The target is a DUF503 domain-containing protein.

Target sequence: MIIYAEIECLLYESNSLKEKRSLIKKVLSKIKNDFNVSVAELDYHDLWQRTKLGIVTISNEKARAEKVIQSVLKMIDTFPELERTITEIERV

Starting nanobody, numbered sequentially along the chain: QVQLVESGGGLVQAGGSLRLSCAASGFTSSNTIVAWYRQAPGKEREWVAAILLSTGNTKYADSVKGRFTISRDNAKNTVYLQMNSLKPEDTAVYYCYVEYTSAYWGQGTQVTVSA

Predicted starting complex, target first:
Amino acid sequence: MIIYAEIECLLYESNSLKEKRSLIKKVLSKIKNDFNVSVAELDYHDLWQRTKLGIVTISNEKARAEKVIQSVLKMIDTFPELERTITEIERV
Amino acid sequence: QVQLVESGGGLVQAGGSLRLSCAASGFTSSNTIVAWYRQAPGKEREWVAAILLSTGNTKYADSVKGRFTISRDNAKNTVYLQMNSLKPEDTAVYYCYVEYTSAYWGQGTQVTVSA
């Protein structure tokens, strides 16, 4: 089972692109370190208030793959700087 | 074309109040954050407050919490910044800012708070 998620988030406070990128790097690193997933920022690299993340996981059990994705979403939601807005999930 | 026009700035005594407006056009209100920034003479532009237009969710800089309130009227495409208990250190040009397809700044409105 392969699950792919695209996740758009808004950022309320940003005083520079450097600040935004530092936060996104922290989020990506935490996802990579804490979960069995591949993750990248897919779009809005040059915008202060927006990001789009892509996440993929593979498991031999559908329920396990789904739980991994939901756990990543829950972790993203713990960042007070971010507002998760659009989440699109595709089951391959 | 996105356009942002700030208004409502002026001269006020410390302890007073002002209400700034940001009239916005050329984009939809869904999933859009409108933010207020300010820039004092010789200082870098700093973030003040932001509102998510779709939900009304707000965030504030620590220096203005409890004194400033950001709000919206989506029917009028306008965002407001109510500034109460003003201090001389609030003196700055205030700008509204939005990202839609790219970054857009208003022209700014001067707020001057006299001691």

All structures and binding effects here were computed rather than measured, so they may be mistaken.

The first candidate put proline in place of Leu52 in the nanobody's CDR2, and predicted affinity decreased. Leucine had rested against the target's Tyr12 and Glu83, whereas the proline version could not be placed reliably. Proline's shorter reach and constrained backbone may both have mattered. The starting design remained the template.

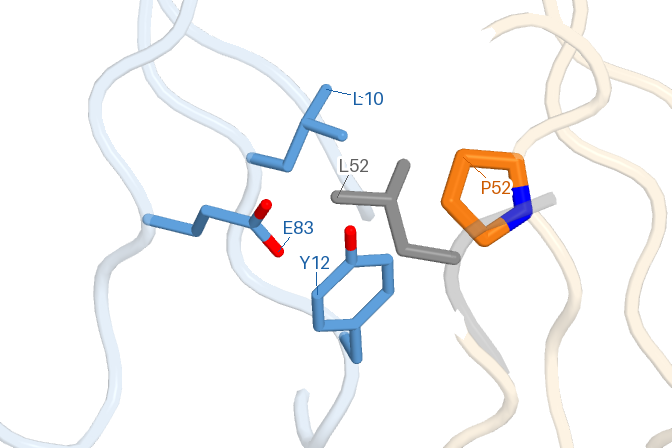
Proline in place of Leu52 near the target's Leu10, Tyr12 and Glu83, with the old side chain gray, the new one orange and target residues blue. In every panel, a dashed line is a polar contact in that particular model; the text follows the consensus of the predictions, so the two can differ.

Threonine in place of Ala50, also in CDR2, left predicted affinity about the same. It kept alanine's contact with the target's Tyr12 and added a hydrogen bond to Gln49. However, the binder's Ile33 and Leu52 both came away from Tyr12, perhaps cancelling the gains. Alanine stayed.

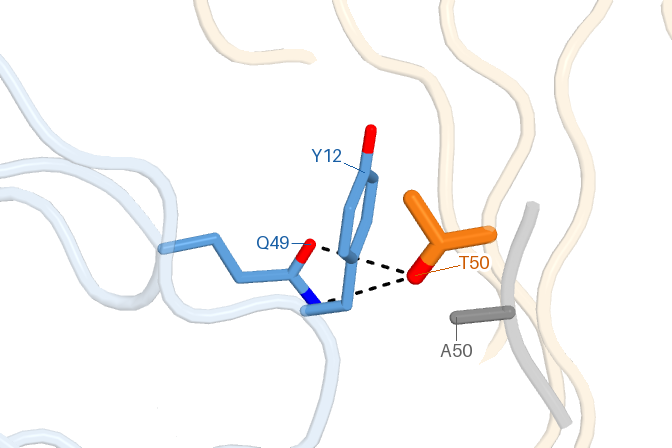
Threonine in place of Ala50, with the target's Tyr12 and Gln49.

Next came methionine in place of Ile33 in CDR1, lysine in place of Ala50 and phenylalanine in place of Leu52. Predicted affinity decreased, and no dependable binding arrangement emerged. All three original residues had touched the target's Tyr12, so longer or bulkier replacements may have crowded it, though no single mutation can be blamed.

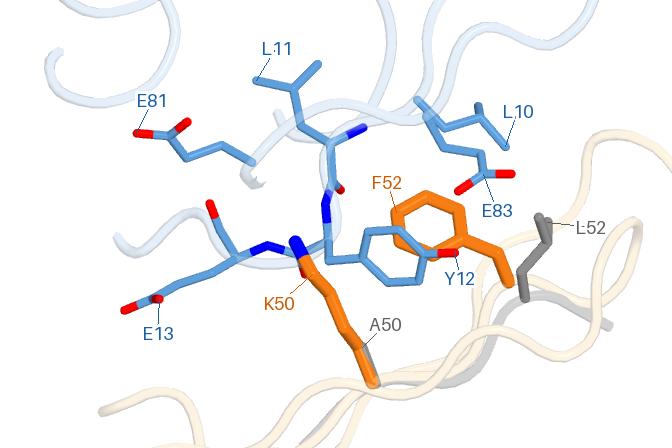
Lysine in place of Ala50 and phenylalanine in place of Leu52, overlaid on the template's pose near the target's Leu10, Tyr12 and Glu83.

With arginine in place of Leu52 and phenylalanine in place of Tyr97 in CDR3, predicted affinity was essentially unchanged. Arginine kept leucine's contacts, reached the target's Leu10 and formed a salt bridge with Glu83. Phenylalanine touched the target's Trp48 as well as Gln49. Meanwhile, the backbone of the binder's Glu99 lost a hydrogen bond to the target's Arg50. Neither mutation was kept.

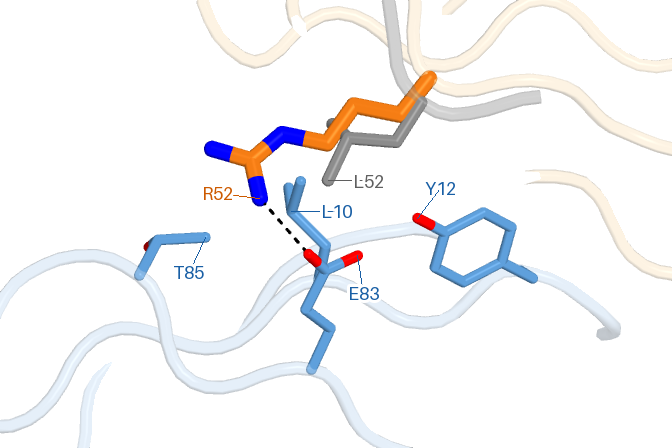
Arginine in place of Leu52, with the target's Leu10, Tyr12, Glu83 and Thr85.

Leucine in place of Ala35 in CDR1 decreased predicted affinity sharply. Alanine had only grazed the target's Gln49, and with leucine the position of the nanobody became uncertain. A light contact need not mean spare room, and this spot probably could not hold the larger side chain.

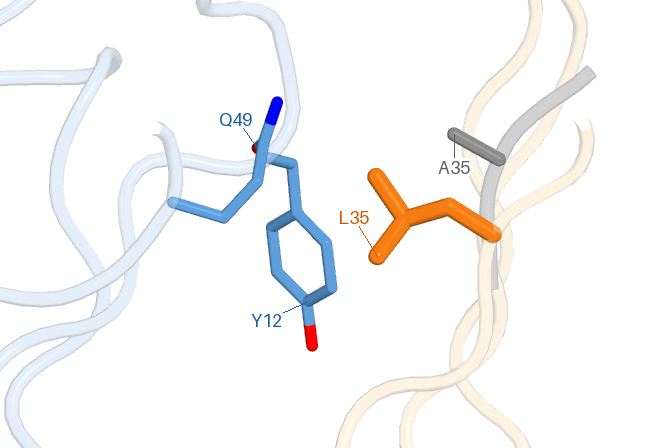
Leucine in place of Ala35, with the target's Tyr12 and Gln49.

The next candidate carried arginine in place of both Ile51 in CDR2 and Tyr97, and predicted affinity increased. Position 51 had no lasting contact with the target before or after. Where tyrosine had leaned on the target's Gln49, Arg97 hydrogen-bonded to it and lay against Trp48, a plausible fit because arginine's flat, charged tip pairs well with aromatic rings. The binder's Leu52 also traded the target's Glu83 for Leu10, while Asn57 gained a hydrogen bond to Glu83. The two mutations shared the credit, and this became the template.

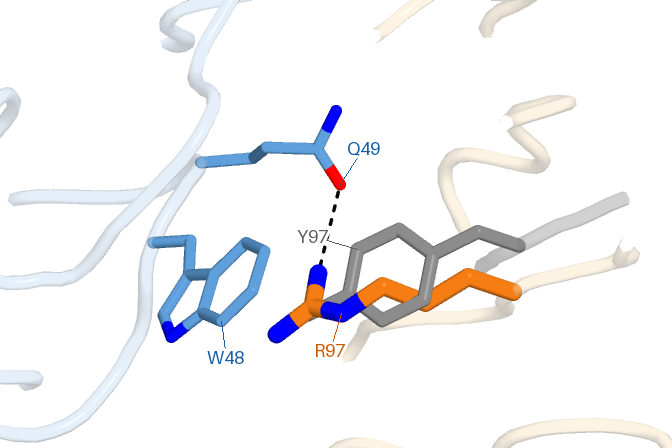
Arginine in place of Tyr97, with the target's Trp48 and Gln49.

Leucine in place of Ile33, alanine in place of Asn57 in CDR2 and glutamine in place of Glu99 in CDR3 brought a large decrease in predicted affinity. No convincing complex was found. Ile33 had touched the target's Tyr12 and Gln49, Asn57 had bonded to Glu83, and Glu99 had hydrogen-bonded to the backbone of Trp48, Gln49 and Arg50. Glutamate is well suited to accepting bonds from several backbone NH groups, so its loss could have been costly, but the other mutations could also have been responsible.

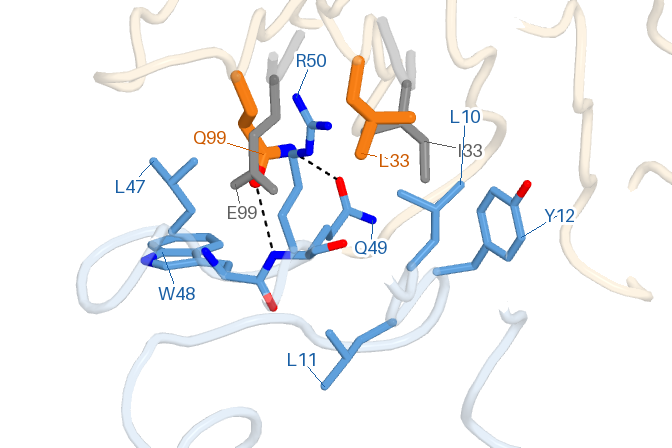
Glutamine in place of Glu99 and leucine in place of Ile33, with the target's Tyr12, Leu47, Trp48, Gln49 and Arg50.

Predicted affinity decreased steeply with leucine in place of Asn57. Leucine still touched the target's Tyr12 but could not supply asparagine's hydrogen bond to Glu83, and the binder's Ala50 lost contact with Tyr12. The site appeared to need a polar partner for the target's acidic side chain.

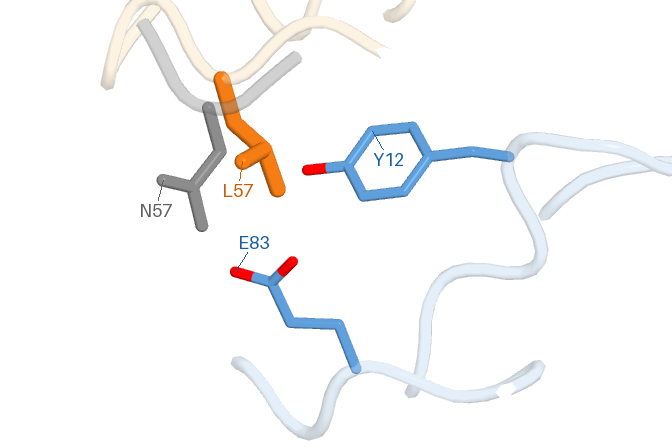
Leucine in place of Asn57, with the target's Tyr12 and Glu83.

Tyrosine in place of Leu52, together with phenylalanine in place of Arg97, decreased predicted affinity. Tyrosine retained the contacts with the target's Leu10 and Tyr12 and extended to Thr85. Phenylalanine touched Trp48 and Gln49 but lacked arginine's charge and hydrogen bond. This pair alone could not show which mutation was at fault, and the template stood.

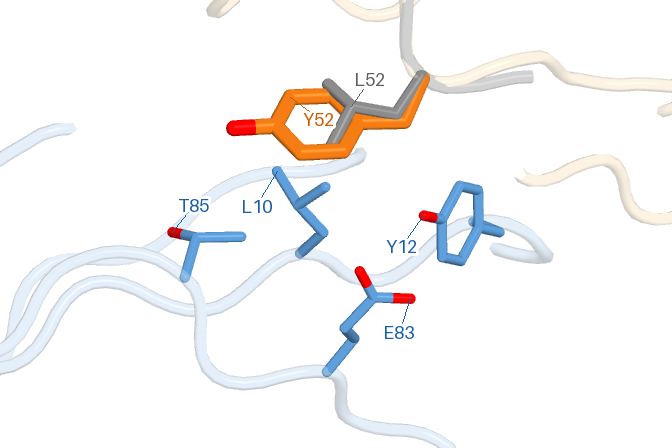
Tyrosine in place of Leu52, with the target's Leu10, Tyr12, Glu83 and Thr85.

Histidine in place of Leu52 also decreased predicted affinity. It met the same target residues, Leu10 and Tyr12, so the contacts offered no clear explanation. Its small polar ring may have covered that nonpolar patch less well.

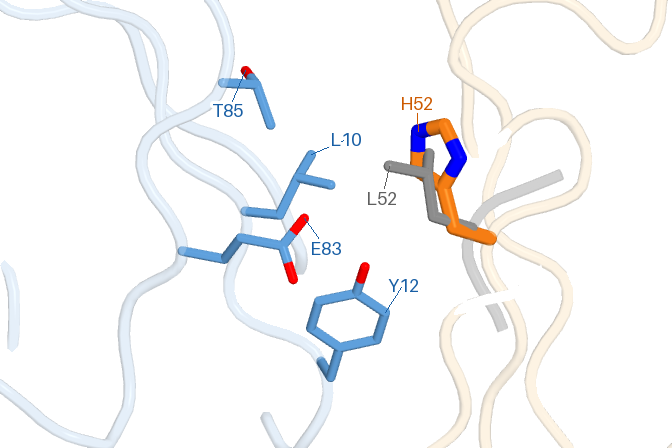
Histidine in place of Leu52, with the target's Leu10, Tyr12, Glu83 and Thr85.

For leucine in place of Arg97, the decrease in predicted affinity was large. Arginine had lain against the target's Trp48 and bonded to Gln49, while leucine scarcely reached either. The binder's Asn57 also slipped off the target's Tyr12. Position 97 seemed to need more reach than leucine offered.

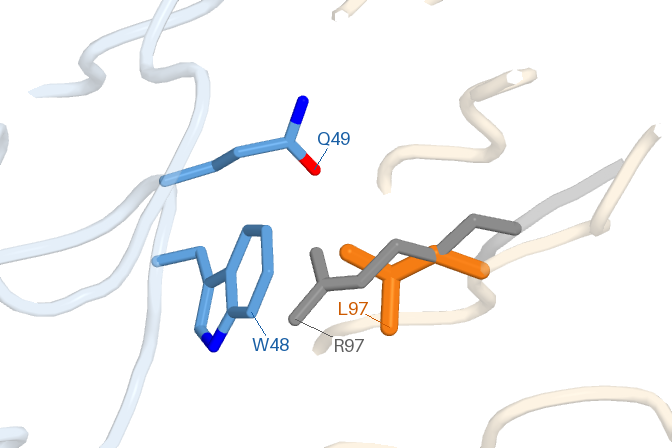
Leucine in place of Arg97, with the target's Trp48 and Gln49.

Tyrosine in place of Leu52, this time alone, increased predicted affinity and gave the new template. The ring again spanned the target's Leu10, Tyr12 and Thr85, probably covering more surface than leucine had. The earlier paired decrease therefore pointed to phenylalanine at 97. The binder's Arg97 lost its hydrogen bond to the target's Gln49 here, suggesting that its value lay more in its charge or its contact with Trp48.

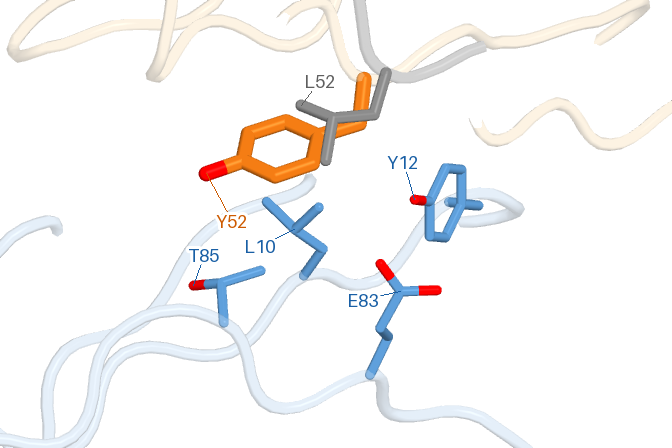
Tyrosine in place of Leu52, beside the target's Leu10, Tyr12, Glu83 and Thr85.

With asparagine in place of Thr32 in CDR1, predicted affinity decreased. Both side chains only brushed the target's Arg50. The binder's Arg97 regained its bond to the target's Gln49, but Glu99 lost contact with Trp48, so the effect may have been indirect.

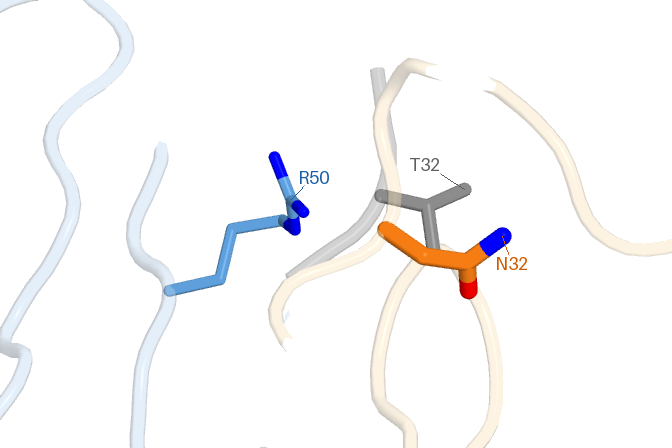
Asparagine in place of Thr32, with the target's Arg50.

Phenylalanine in place of Tyr52 removed just a hydroxyl group, and predicted affinity decreased greatly. The ring kept its contacts with the target's Leu10, Tyr12 and Thr85 and added Glu83. Among several nearby shifts, the binder's Asn57 lost a hydrogen bond to the target's Tyr12, and Ile33 left Gln49. The hydroxyl had shown no hydrogen bond to the target, but it may have helped organize this polar edge of the interface.

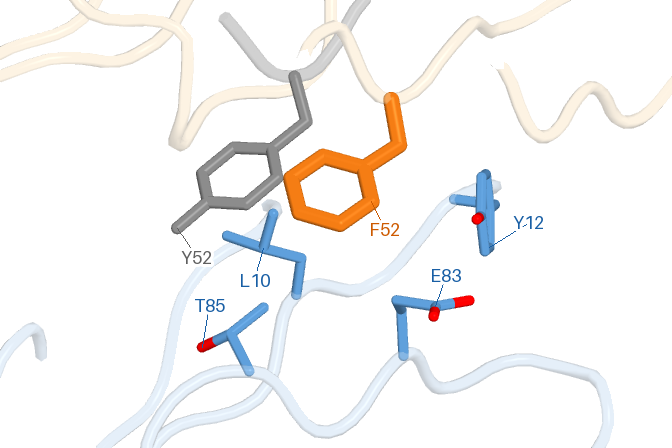
Phenylalanine in place of Tyr52, with the target's Leu10, Tyr12, Glu83 and Thr85.

Another candidate combined tryptophan in place of Tyr52, valine in place of Thr55 and arginine in place of Asn57, all in CDR2. Predicted affinity decreased by a wide margin. Tryptophan left the target's Thr85 for Leu11 and Gln49, and valine made new contacts with Leu10 and Tyr12. Arginine, however, lost asparagine's hydrogen bonds to Tyr12 and Glu83. The binder's framework residues Tyr37 and Trp47 also lost their bonds to the backbone of the target's Ser14 and Tyr12, suggesting that the added bulk had shifted the whole fit.

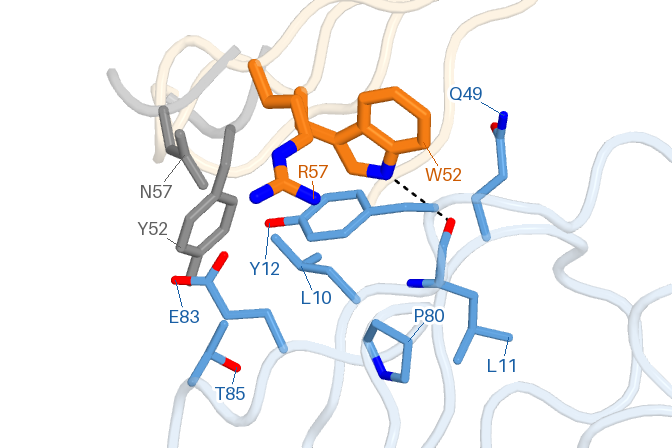
Tryptophan in place of Tyr52 and arginine in place of Asn57, with the target's Leu10, Leu11, Tyr12, Gln49 and Glu83.

A large decrease in predicted affinity followed leucine in place of Ala50, proline in place of Asn57 and leucine in place of Arg97. Leu50 pressed against the target's Leu10 and Tyr12, while the binder's Ile33 and Tyr52 lost hold of Tyr12. Proline made neither of asparagine's hydrogen bonds, and Leu97 gave up the target's Trp48. The damage could not be apportioned, although replacing Asn57 or Arg97 alone had already been costly.

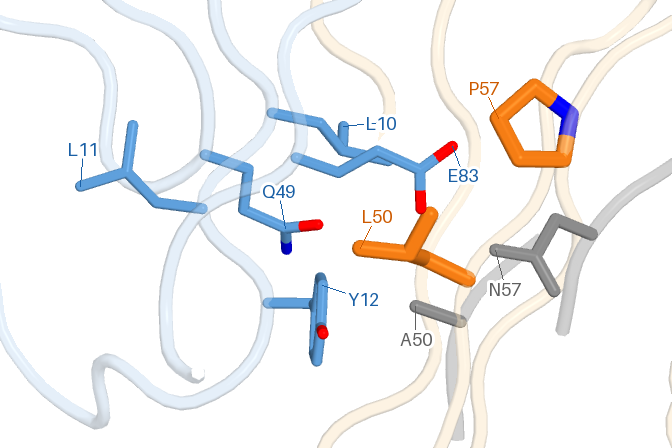
Proline in place of Asn57 and leucine in place of Ala50, with the target's Leu10, Tyr12, Gln49 and Glu83.

Tryptophan in place of Tyr52, paired with serine in place of Thr101 in CDR3, strongly decreased predicted affinity. Tryptophan touched the target's Leu10, Tyr12 and Thr85 just as tyrosine had, and position 101 still only skimmed Tyr44 and Leu47. The contacts did not explain the result. The larger ring was the likelier cause, but it was not tested alone.

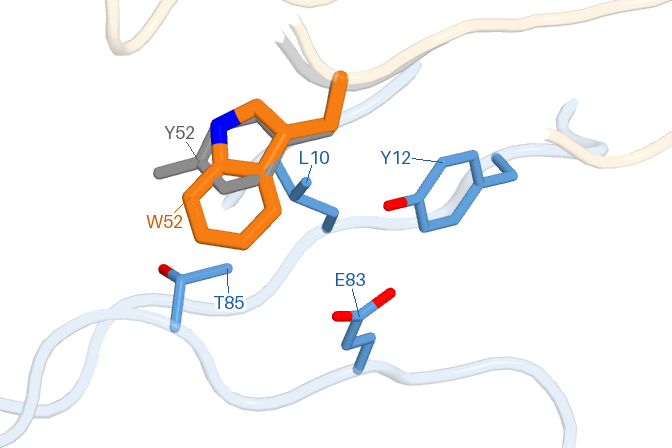
Tryptophan in place of Tyr52, with the target's Leu10, Tyr12, Glu83 and Thr85.

With glutamate in place of Tyr100, arginine in place of Thr101 and isoleucine in place of Ser102, all in CDR3, predicted affinity increased. Position 100 kept its backbone hydrogen bond to the target's Arg50. Arg101 added faint contacts with the target's Asp43 and Arg50, Ile102 brushed Leu47 as serine had, and the binder's Ile33 picked up the target's Leu10. Glutamate near Arg50 and arginine near Asp43 may have improved the charge match, though no salt bridge appeared and no mutation was isolated. All three were kept.

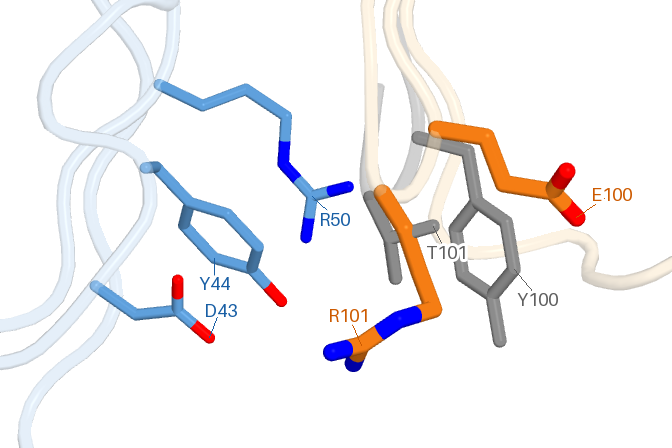
Glutamate in place of Tyr100 and arginine in place of Thr101, with the target's Asp43, Tyr44 and Arg50.

That candidate was the best overall, with a confidently modelled interface and a predicted affinity far above the starting design's. It carried the new residues Arg51, Tyr52, Arg97, Glu100, Arg101 and Ile102.

Final sequence: QVQLVESGGGLVQAGGSLRLSCAASGFTSSNTIVAWYRQAPGKEREWVAARYLSTGNTKYADSVKGRFTISRDNAKNTVYLQMNSLKPEDTAVYYCRVEERIAYWGQGTQVTVSA

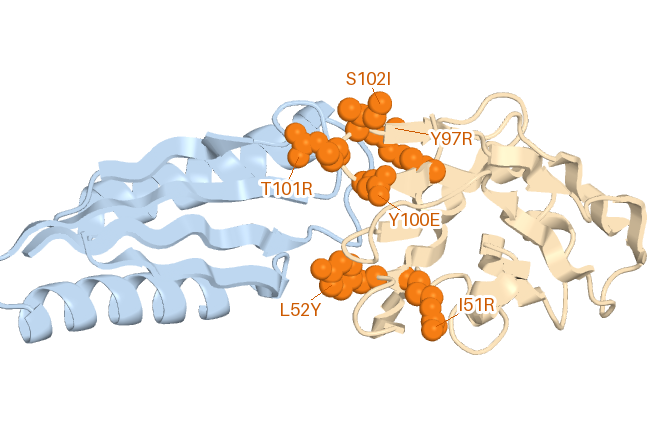
The final complex, with the target pale blue, the binder pale orange and the side chains that differ from the start as orange spheres.

The predictions favor a binder that grips two parts of this target. Around the target's Tyr12, they favor the binder's nonpolar Ile33, small residues at 35 and 50, and specifically tyrosine at 52, reaching across to the target's Leu10 and Thr85. The binder's polar Asn57 bonds to the target's Tyr12 and Glu83, while framework Tyr37 and Trp47 hold the backbone of that loop.

Along the target's Leu47 to Arg50, they favor the binder's Arg97 against Trp48, with Trp105 also touching that ring. They also favor keeping the binder's Glu99 bonded to the loop's backbone and Asn31 bonded to the target's Glu8 and Arg50, though neither was tested alone. The binder's Glu100, Arg101 and Ile102 are favored as a set. The things to avoid are extra bulk at binder positions 35 and 50, proline or other rings at 52, asparagine at 32, and nonpolar replacements for Asn57 or Arg97.